User: The target is a glutaredoxin domain-containing protein from the Terrabacteria group.

Target sequence: MQLGPVITMFGRTRYCPDVTRARTRLAEHGLTWIEHDVEADPSAAERMRALTGRSNVPTLLIGEAVLVEPSVAAIDATLDAAGLLHDQGTARIEPS

Starting antibody Fv, with each chain numbered sequentially: VH: EVQLVESGGGLIQPGGSLRLSCAASGLDLEDNLLSWVRQAPGKGLEWVSVLLAELVSYYAGSVKGRFTISRDNSKNTLYLQMNSLRAEDTAVYYCARDRGRRGMDVWGQGTTVTVSS VL: DIQMTQSPSSLSASVGDRVTITCRASQSVYSRLNWYQQKPGKAPKLLIYAASSLQSGVPSRFSGSGSGTDFTLTISSLQPEDFATYYCQQERSIASITFGPGTKVDIK

The two are predicted to dock like this:
């Protein structure tokens, strides 16, 4: 079970290299996420546009952070800021 | 070769505004994180701000609400918009590539901001 | 906020001396502690990251140790070019970064 902020991804099931990169990086950290297909779900597309002003996928929500088409560096830094990474690069919330 | 070059410093009166630029070469801002770090005369280093993504930024408490970090990917340039400037904002302002756990490994030479009546 | 202190604030040493600088955080930063060197009129230069990892191109006479709240930078044999101010910097979170106040090293 993942402790800490829920991760949400707005993506699409149809192949997209950028969405695949985001999924791969989250999986490399051992994280789980909620994924919405913006092509299959108009309400998800609308929610993404309301949050970002854009239609671009992938869009990640990590805590309060909204990442539009993020680089791996931006994903990692945002996960780190949210307490989802530890010194070893493993995906966990620091015990307190 | 990775280089960062800051510009836009100068003399400004309290309450004024100034925009600093950091032009990057040898790296793409879209794929890298940059921070602003400042140093008042004769004082130590103070972190100011980092831009993680277009909509994700963080600020030191001393500048929050007054400073805004941004970038223009087409110009490969980072900006720091400084409003409501105070005398204590007088410093050399550096931009630096922020590798997170690997530290800030590339620095510019800085640009000087002087806030004085 | 995480407060950082450094000790000593300044020191004088001879070429060849072993120099030790300490850094203390007000709460655990794990191993998220970096060390920088700054010479007068120049930008800082990264020496050590993740408490003990030597940055590429940095001489092996520099080393770092510690974890949690207490950290040490060691220069095993001080050289003339090591005249500088040394800063520790915590990055427990990239959202909140703090530098120590610095340790000035003067070479006799």
């Amino acid at each position: 079970m993942q402790l800490g902020p829920v991760i949400t991804m707005f993506g699409r099931t149809r192949y997209c290299p950028d969405v695949t990169r985001a999924r791969t990086r989250l999986a490399e950290h051992g994280l789980t996420w909620i994924e919405h297909d913006v092509e299959a779900d108009p309400s998800a597309a609308e929610r993404m546009r309301a949050l970002t002003g854009r239609s671009n996928v992938p869009t990640l929500l990590i805590g309060e952070a909204v990442l539009v088409e993020p680089s791996v560096a931006a994903i990692d830094a945002t996960l780190d800021a949210a307490g989802l990474l530890h010194d070893q690069g493993t995906a966990r919330i620091e015990p307190s | 070769e990775v280089q960062l070059v800051e510009s836009g410093g100068g003399l400004i009166q309290p309450g004024g505004s100034l925009r600093l630029s950091c032009a990057a070469s040898g790296l793409d801002l879209e794929d890298n994180l940059l921070s602003w770090v400042r140093q008042a005369p004769g004082k130590g280093l103070e972190w100011v701000s980092v831009l993680l993504a277009e909509l994700v930024s963080y600020y030191a408490g001393s500048v929050k609400g007054r400073f805004t970090i941004s970038r223009d990917n087409s110009k490969n340039t980072l900006y720091l918009q400084m409003n409501s400037l105070r005398a204590e904002d007088t410093a050399v302002y550096y931009c630096a590539r922020d590798r997170g756990r690997r530290g800030m490994d590339v620095w510019g030479q800085g640009t000087t901001v002087t806030v004085s009546s | 906020d995480i407060q950082m202190t450094q000790s000593p604030s300044s020191l004088s040493a001879s070429v060849g001396d072993r120099v030790t600088i300490t850094c203390r955080a007000s709460q655990s930063v794990y191993s998220r502690l970096n060390w920088y060197q700054q010479k007068p009129g120049k930008a800082p230069k990264l020496l050590i990251y993740a408490a003990s990892s030597l940055q590429s191109g940095v001489p092996s006479r520099f080393s770092g140790s510690g974890s949690g709240t207490d950290f040490t930078l060691t220069i095993s044999s001080l050289q003339p070019e090591d005249f500088a101010t040394y800063y520790c910097q915590q990055e427990r979170s990239i959202a909140s970064i703090t530098f120590g106040p610095g340790t000035k090293v003067d070479i006799k």

Advisor: All structures and binding effects here are predictions, not measurements, and may be mistaken.

User: In the first round, how does VL A95->P in CDR-L3 compare with the starting design?

Advisor: It probably underperforms it by a wide margin. VL A95 only grazes target A81, yet with proline no reliable complex emerges. Proline's rigid backbone may distort the loop. The starting sequence remains the working design.

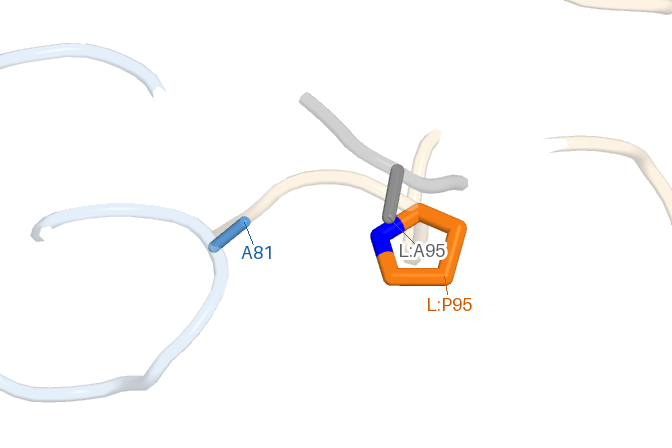
VL A95->P beside target A81, with the old side chain gray, the new one orange and the target's residues blue. Throughout, dashed lines are the polar contacts of just the one model drawn; the text counts only contacts that most of the models share.

User: Does VH E30->Q in CDR-H1 weaken or strengthen the association?

Advisor: It is expected to weaken it greatly. VH E30 lightly brushes target loop residue S71, and swapping its charge for a neutral amide leaves the binder's placement uncertain. That faint contact doesn't explain so large a loss.

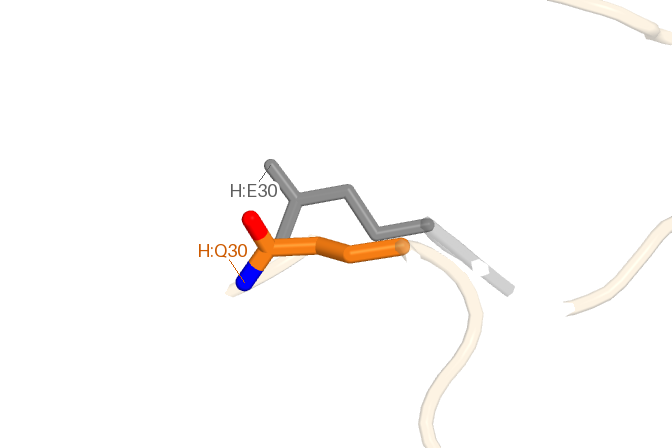
VH E30->Q, with no target residue near enough to draw.

User: Is VL R32->K in CDR-L1 predicted to strengthen or weaken binding?

Advisor: It is predicted to weaken it. VL R32 forms a salt bridge with D80 on a target helix, while the lysine variant cannot be placed reliably. Lysine keeps the charge, so arginine's reach and broad hydrogen-bonding head probably matter.

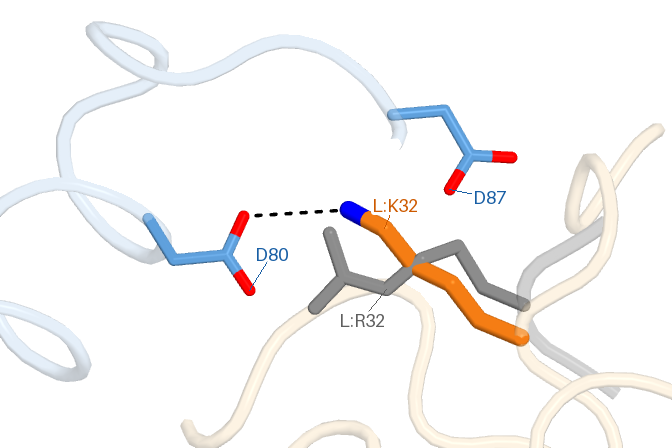
VL R32->K near target D80 and D87.

User: Does VH R101->G in CDR-H3 make the association less stable?

Advisor: No, the modelled association becomes more stable, and this is now the working design. VH R101 pairs with target D80 and rests against D87, whereas glycine only skims target R92. Elsewhere, VH R99 gains a salt bridge to target E94, VH G100 gains a backbone hydrogen bond to target R92, and VH L33 shifts from target A73 to A77. VL E91 also no longer sits near the like charge of target D80. These adjustments plausibly outweigh the lost bridge.

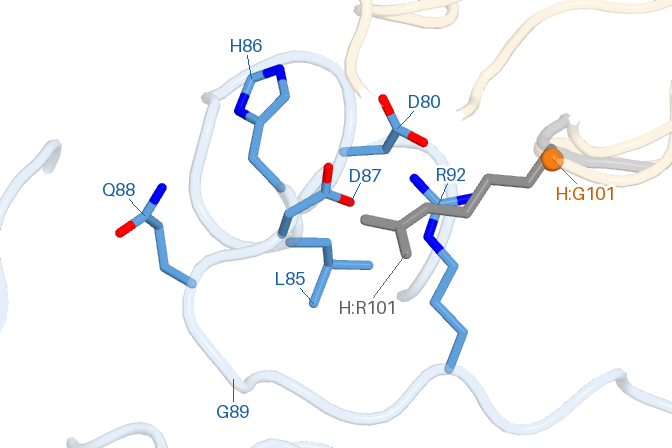
VH R101->G amid target residues including D80, D87 and R92.

User: Is VH L52->K in CDR-H2 deleterious to binding?

Advisor: Yes, it is predicted to be severely deleterious. VH L52 lies against target helix residues A77 and T78, and lysine yields no dependable bound arrangement. Burying a charge on this largely nonpolar patch is probably costly.

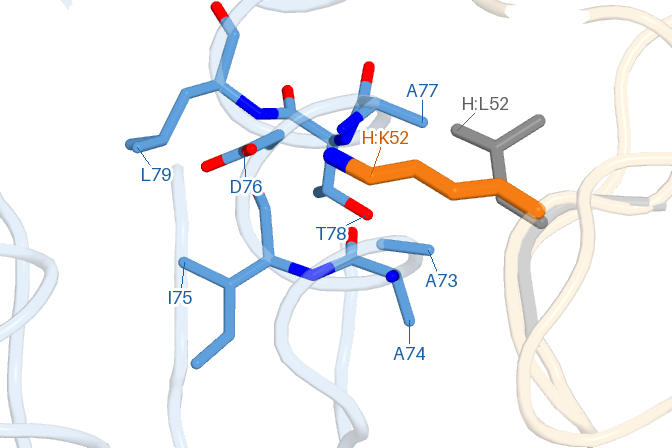
VH L52->K overlaid on the earlier design's pose, beside target A73 through L79.

User: How does VH L52->M compare with the working design?

Advisor: It probably underperforms it. Methionine keeps target A77 but loses T78. A backbone hydrogen bond from VH E30 to target S71 also disappears, as does VH L55's packing against target V66. Leucine's branched shape seems to matter alongside its hydrophobicity.

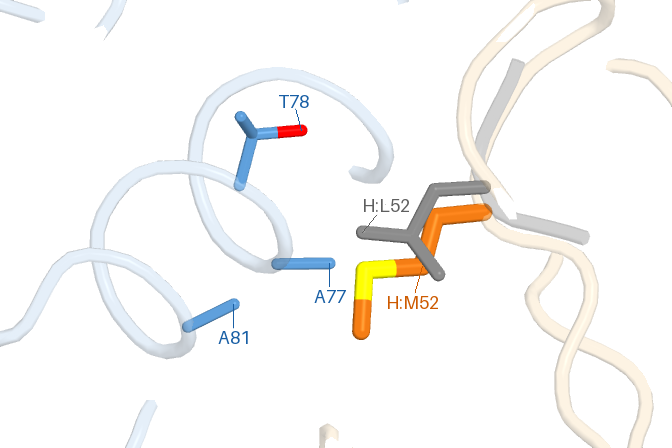
VH L52->M with target A77, T78 and A81.

User: Does VH R99->E in CDR-H3 weaken or strengthen the association?

Advisor: It weakens the computed association sharply. VH R99 pairs with E94 near the target's C-terminus, and the glutamate variant has no clear binding position. Reversing the charge likely turns attraction into repulsion.

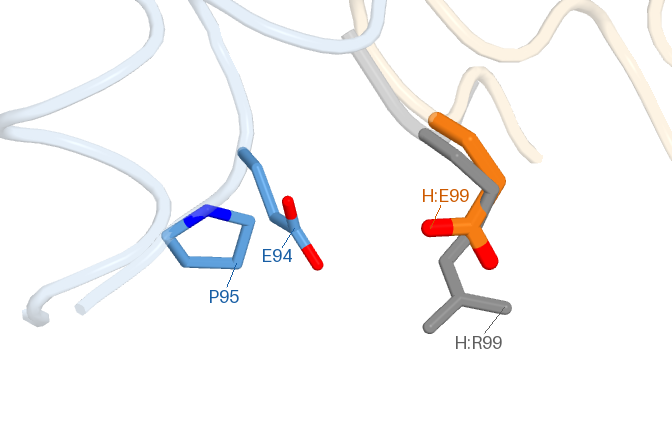
VH R99->E near target E94 and P95.

User: Is VH R102->P, in the same loop, predicted to strengthen or weaken binding?

Advisor: It is predicted to weaken it greatly. VH R102 both packs against target E94 and forms a salt bridge with it, whereas proline leaves the complex uncertain. The missing charge and a constrained backbone could both contribute.

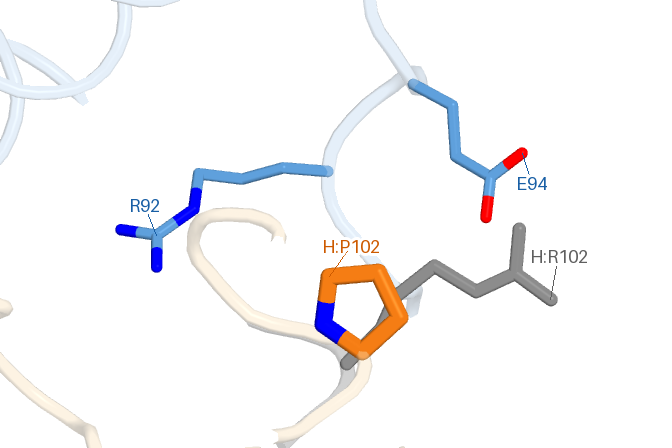
VH R102->P beside target R92 and E94.

User: Does VL R32->Q make the association less stable?

Advisor: Yes, it is expected to become much less stable. VL R32 bridges to target D80, though it now also sits near the positive target R92. Glutamine gives no trustworthy placement. Since lysine also falls short, the arginine bridge seems worth more than any relief from repulsion.

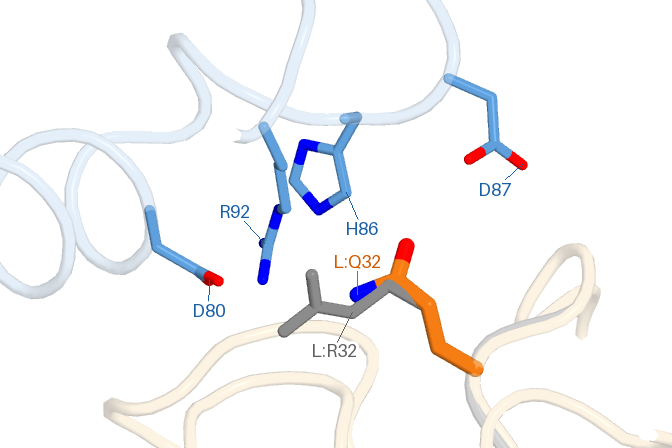
VL R32->Q overlaid on the earlier design's pose, with target D80, H86, D87 and R92.

User: Is VH Y58->F in CDR-H2 deleterious to binding?

Advisor: Yes, it is predicted to be deleterious. Both rings rest on target A81, so the local contact doesn't explain why removing the hydroxyl matters. The bridge from VH R99 to target E94 is lost, which may reflect a wider shift.

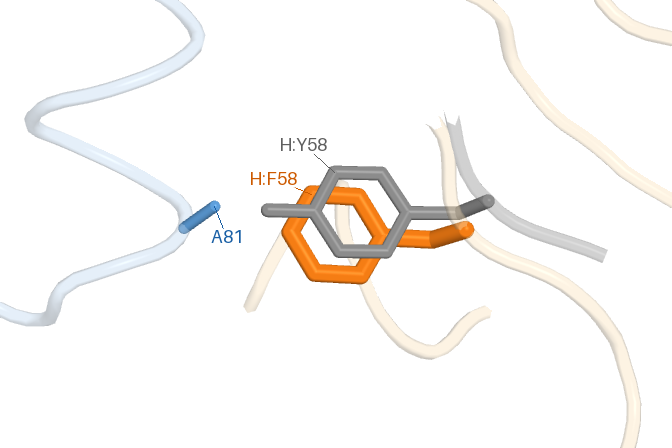
VH Y58->F next to target A81.

User: How does VH G100->M in CDR-H3 compare with the working design?

Advisor: It probably outperforms it by a wide margin, and the mutation is carried forward. Glycine offers a backbone hydrogen bond to target R92, while methionine lies across target D76, A77 and D80. Its long, flexible side chain can cover the alanine and the carbon portions of both aspartates. That packing apparently more than repays losing the bridge from VH R99 to target E94.

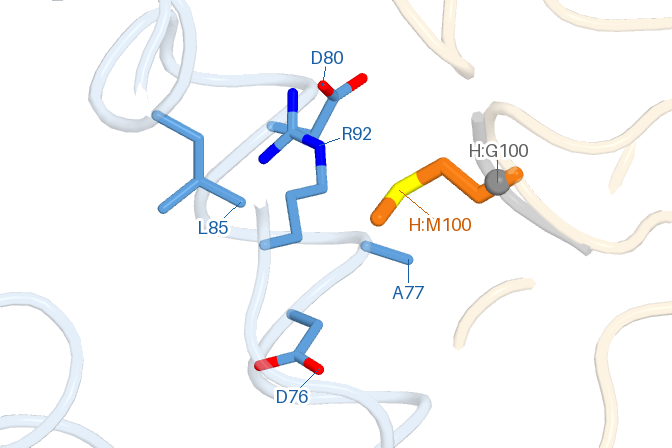
VH G100->M among target D76, A77, D80, L85 and R92.

User: Does VH V56->M in CDR-H2 weaken or strengthen the association?

Advisor: It weakens the modelled association greatly. Both side chains meet A65 and L67 on a target strand, so the contacts alone don't account for this. Compact valine may suit a space that methionine crowds.

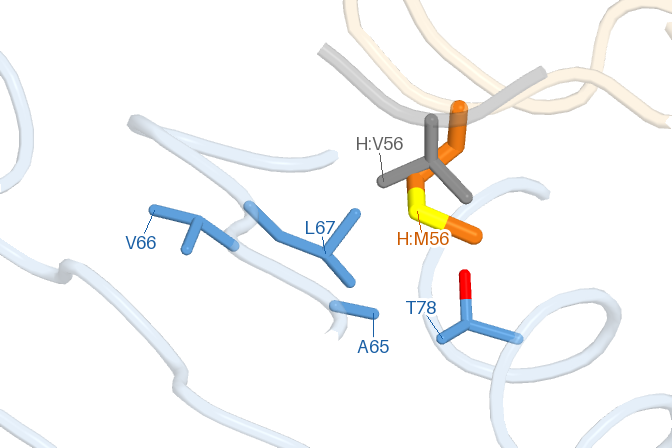
VH V56->M with target A65, V66, L67 and T78.

User: Is VH Y58->P predicted to strengthen or weaken binding?

Advisor: It is predicted to weaken it severely. Tyrosine covers target A81, while proline produces no convincing complex. Losing the aromatic ring and a backbone hydrogen-bond donor may disrupt both packing and local structure.

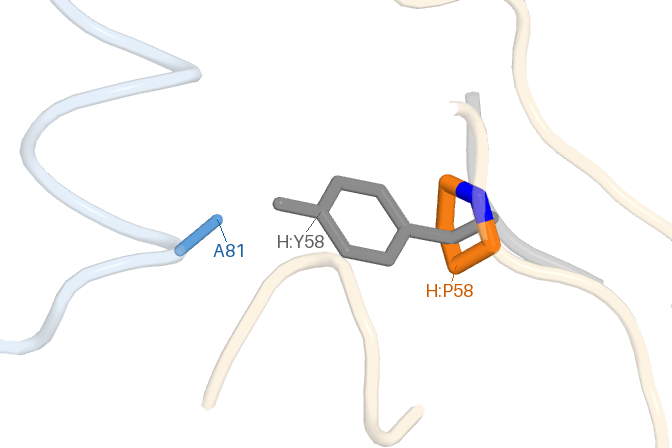
VH Y58->P overlaid on the earlier design's pose, near target A81.

User: Does VH G101->K make the association less stable?

Advisor: No, the computed association becomes more stable, and lysine joins the working design. Glycine by now has no consistent target contact, whereas lysine forms a salt bridge with target loop residue D87. The original arginine pairs with target D80 instead, so the value of a positive charge here may depend on its partner. Arginine is untested beside VH M100, however.

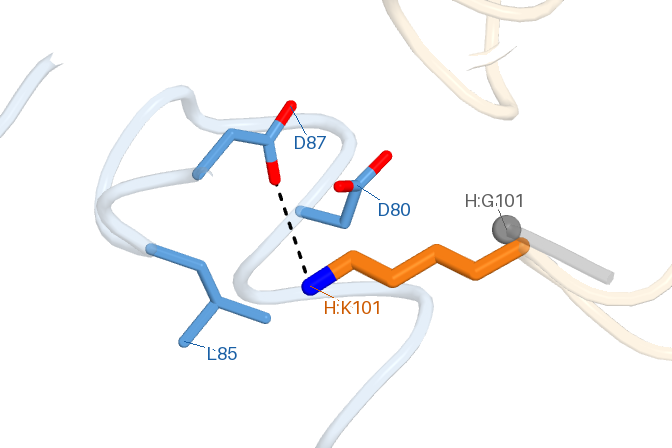
VH G101->K near target D80, L85 and D87.

User: Is VH L55->Y in CDR-H2 deleterious to binding?

Advisor: No, it is predicted to be about neutral, and the working design keeps leucine. Leucine contacts target V66, while tyrosine contacts V68 on the same strand, apparently trading one hydrophobic contact for a comparable one.

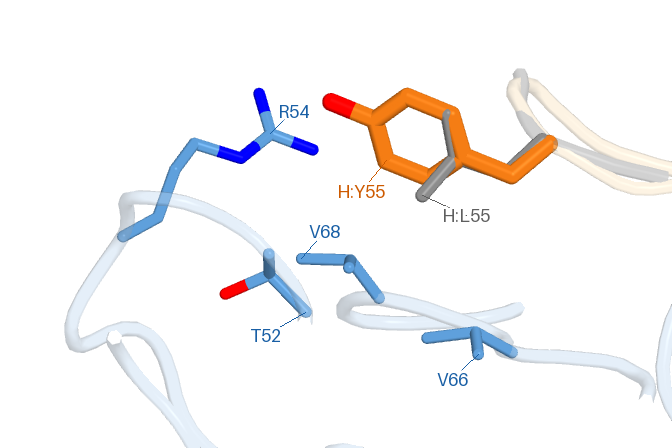
VH L55->Y with target T52, R54, V66 and V68.

User: How does the neighbouring mutation VH E54->L compare with the working design?

Advisor: It probably underperforms it. Glutamate forms a salt bridge with target loop residue R54, which leucine hardly reaches. A nonpolar side chain seems to offer little in exchange for that charge pair.

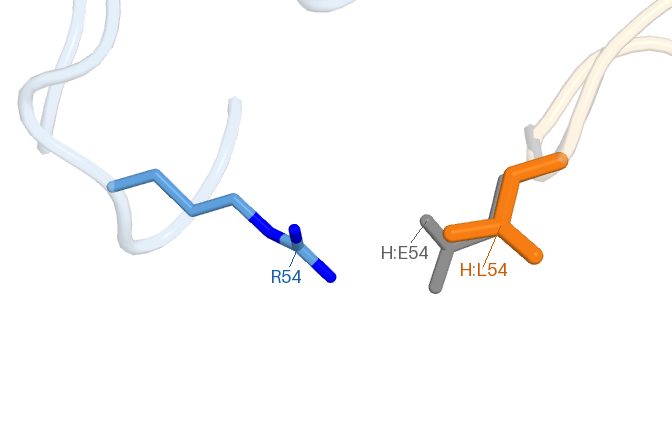
VH E54->L beside target R54.

User: Does VH M100->V weaken or strengthen the association?

Advisor: It is expected to weaken it. Valine retains methionine's contacts with target A77 and D80 but misses D76. It is probably too short to span the same stretch of helix.

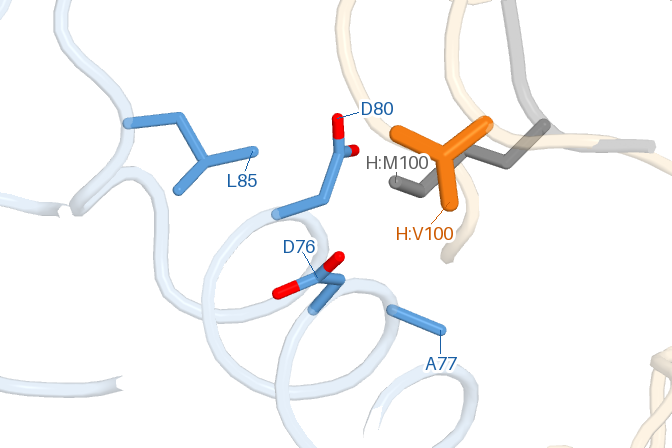
VH M100->V with target D76, A77, D80 and L85.

User: Which design comes out best overall?

Advisor: The one carrying VH G100->M/R101->K, which is predicted to bind far better than the starting design and has a confidently modelled interface.

Final sequence: VH: EVQLVESGGGLIQPGGSLRLSCAASGLDLEDNLLSWVRQAPGKGLEWVSVLLAELVSYYAGSVKGRFTISRDNSKNTLYLQMNSLRAEDTAVYYCARDRMKRGMDVWGQGTTVTVSS VL: DIQMTQSPSSLSASVGDRVTITCRASQSVYSRLNWYQQKPGKAPKLLIYAASSLQSGVPSRFSGSGSGTDFTLTISSLQPEDFATYYCQQERSIASITFGPGTKVDIK

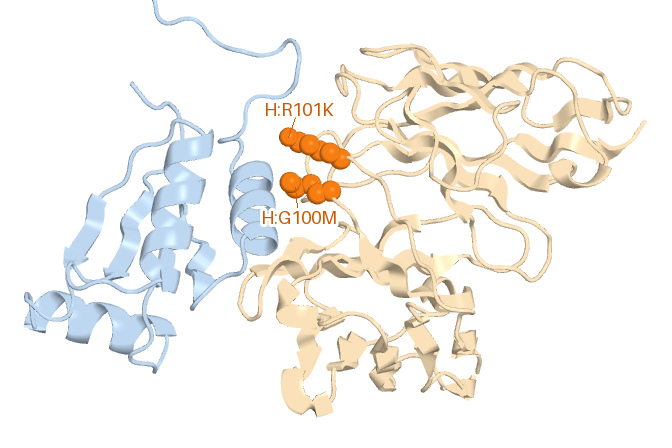
The whole final complex, with the target pale blue, the binder pale orange and the side chains of VH G100->M/R101->K as orange spheres.

User: What does this target want from a binder?

Advisor: The predictions favor well-fitted nonpolar packing on the target helix around A77. That means a long methionine at VH 100 across target D76, A77 and D80, leucine at VH 52 against target A77 and T78, and tyrosine at VH 58 with the small VL A95 on target A81. VH L33 and VL I94 also cover this helix, the latter adding a backbone hydrogen bond to target D80, though neither is varied. Along the target strand, VH 56 favors compact valine, while VH 55 accepts leucine or tyrosine.

Around that core, they favor complementary charges: arginine at VL 32 for target D80 and D87, lysine at VH 101 for target D87, and glutamate at VH 54 for target R54. They also favor keeping VH E30, which makes a backbone hydrogen bond to target S71.

They argue against proline at VL 95, VH 58 or VH 102, a positive charge at VH 52 and a negative one at VH 99. Even mild-looking swaps, such as lysine at VL 32, phenylalanine at VH 58 or methionine at VH 52 or 56, lower predicted binding, which suggests that a side chain must match its site in shape as well as chemistry.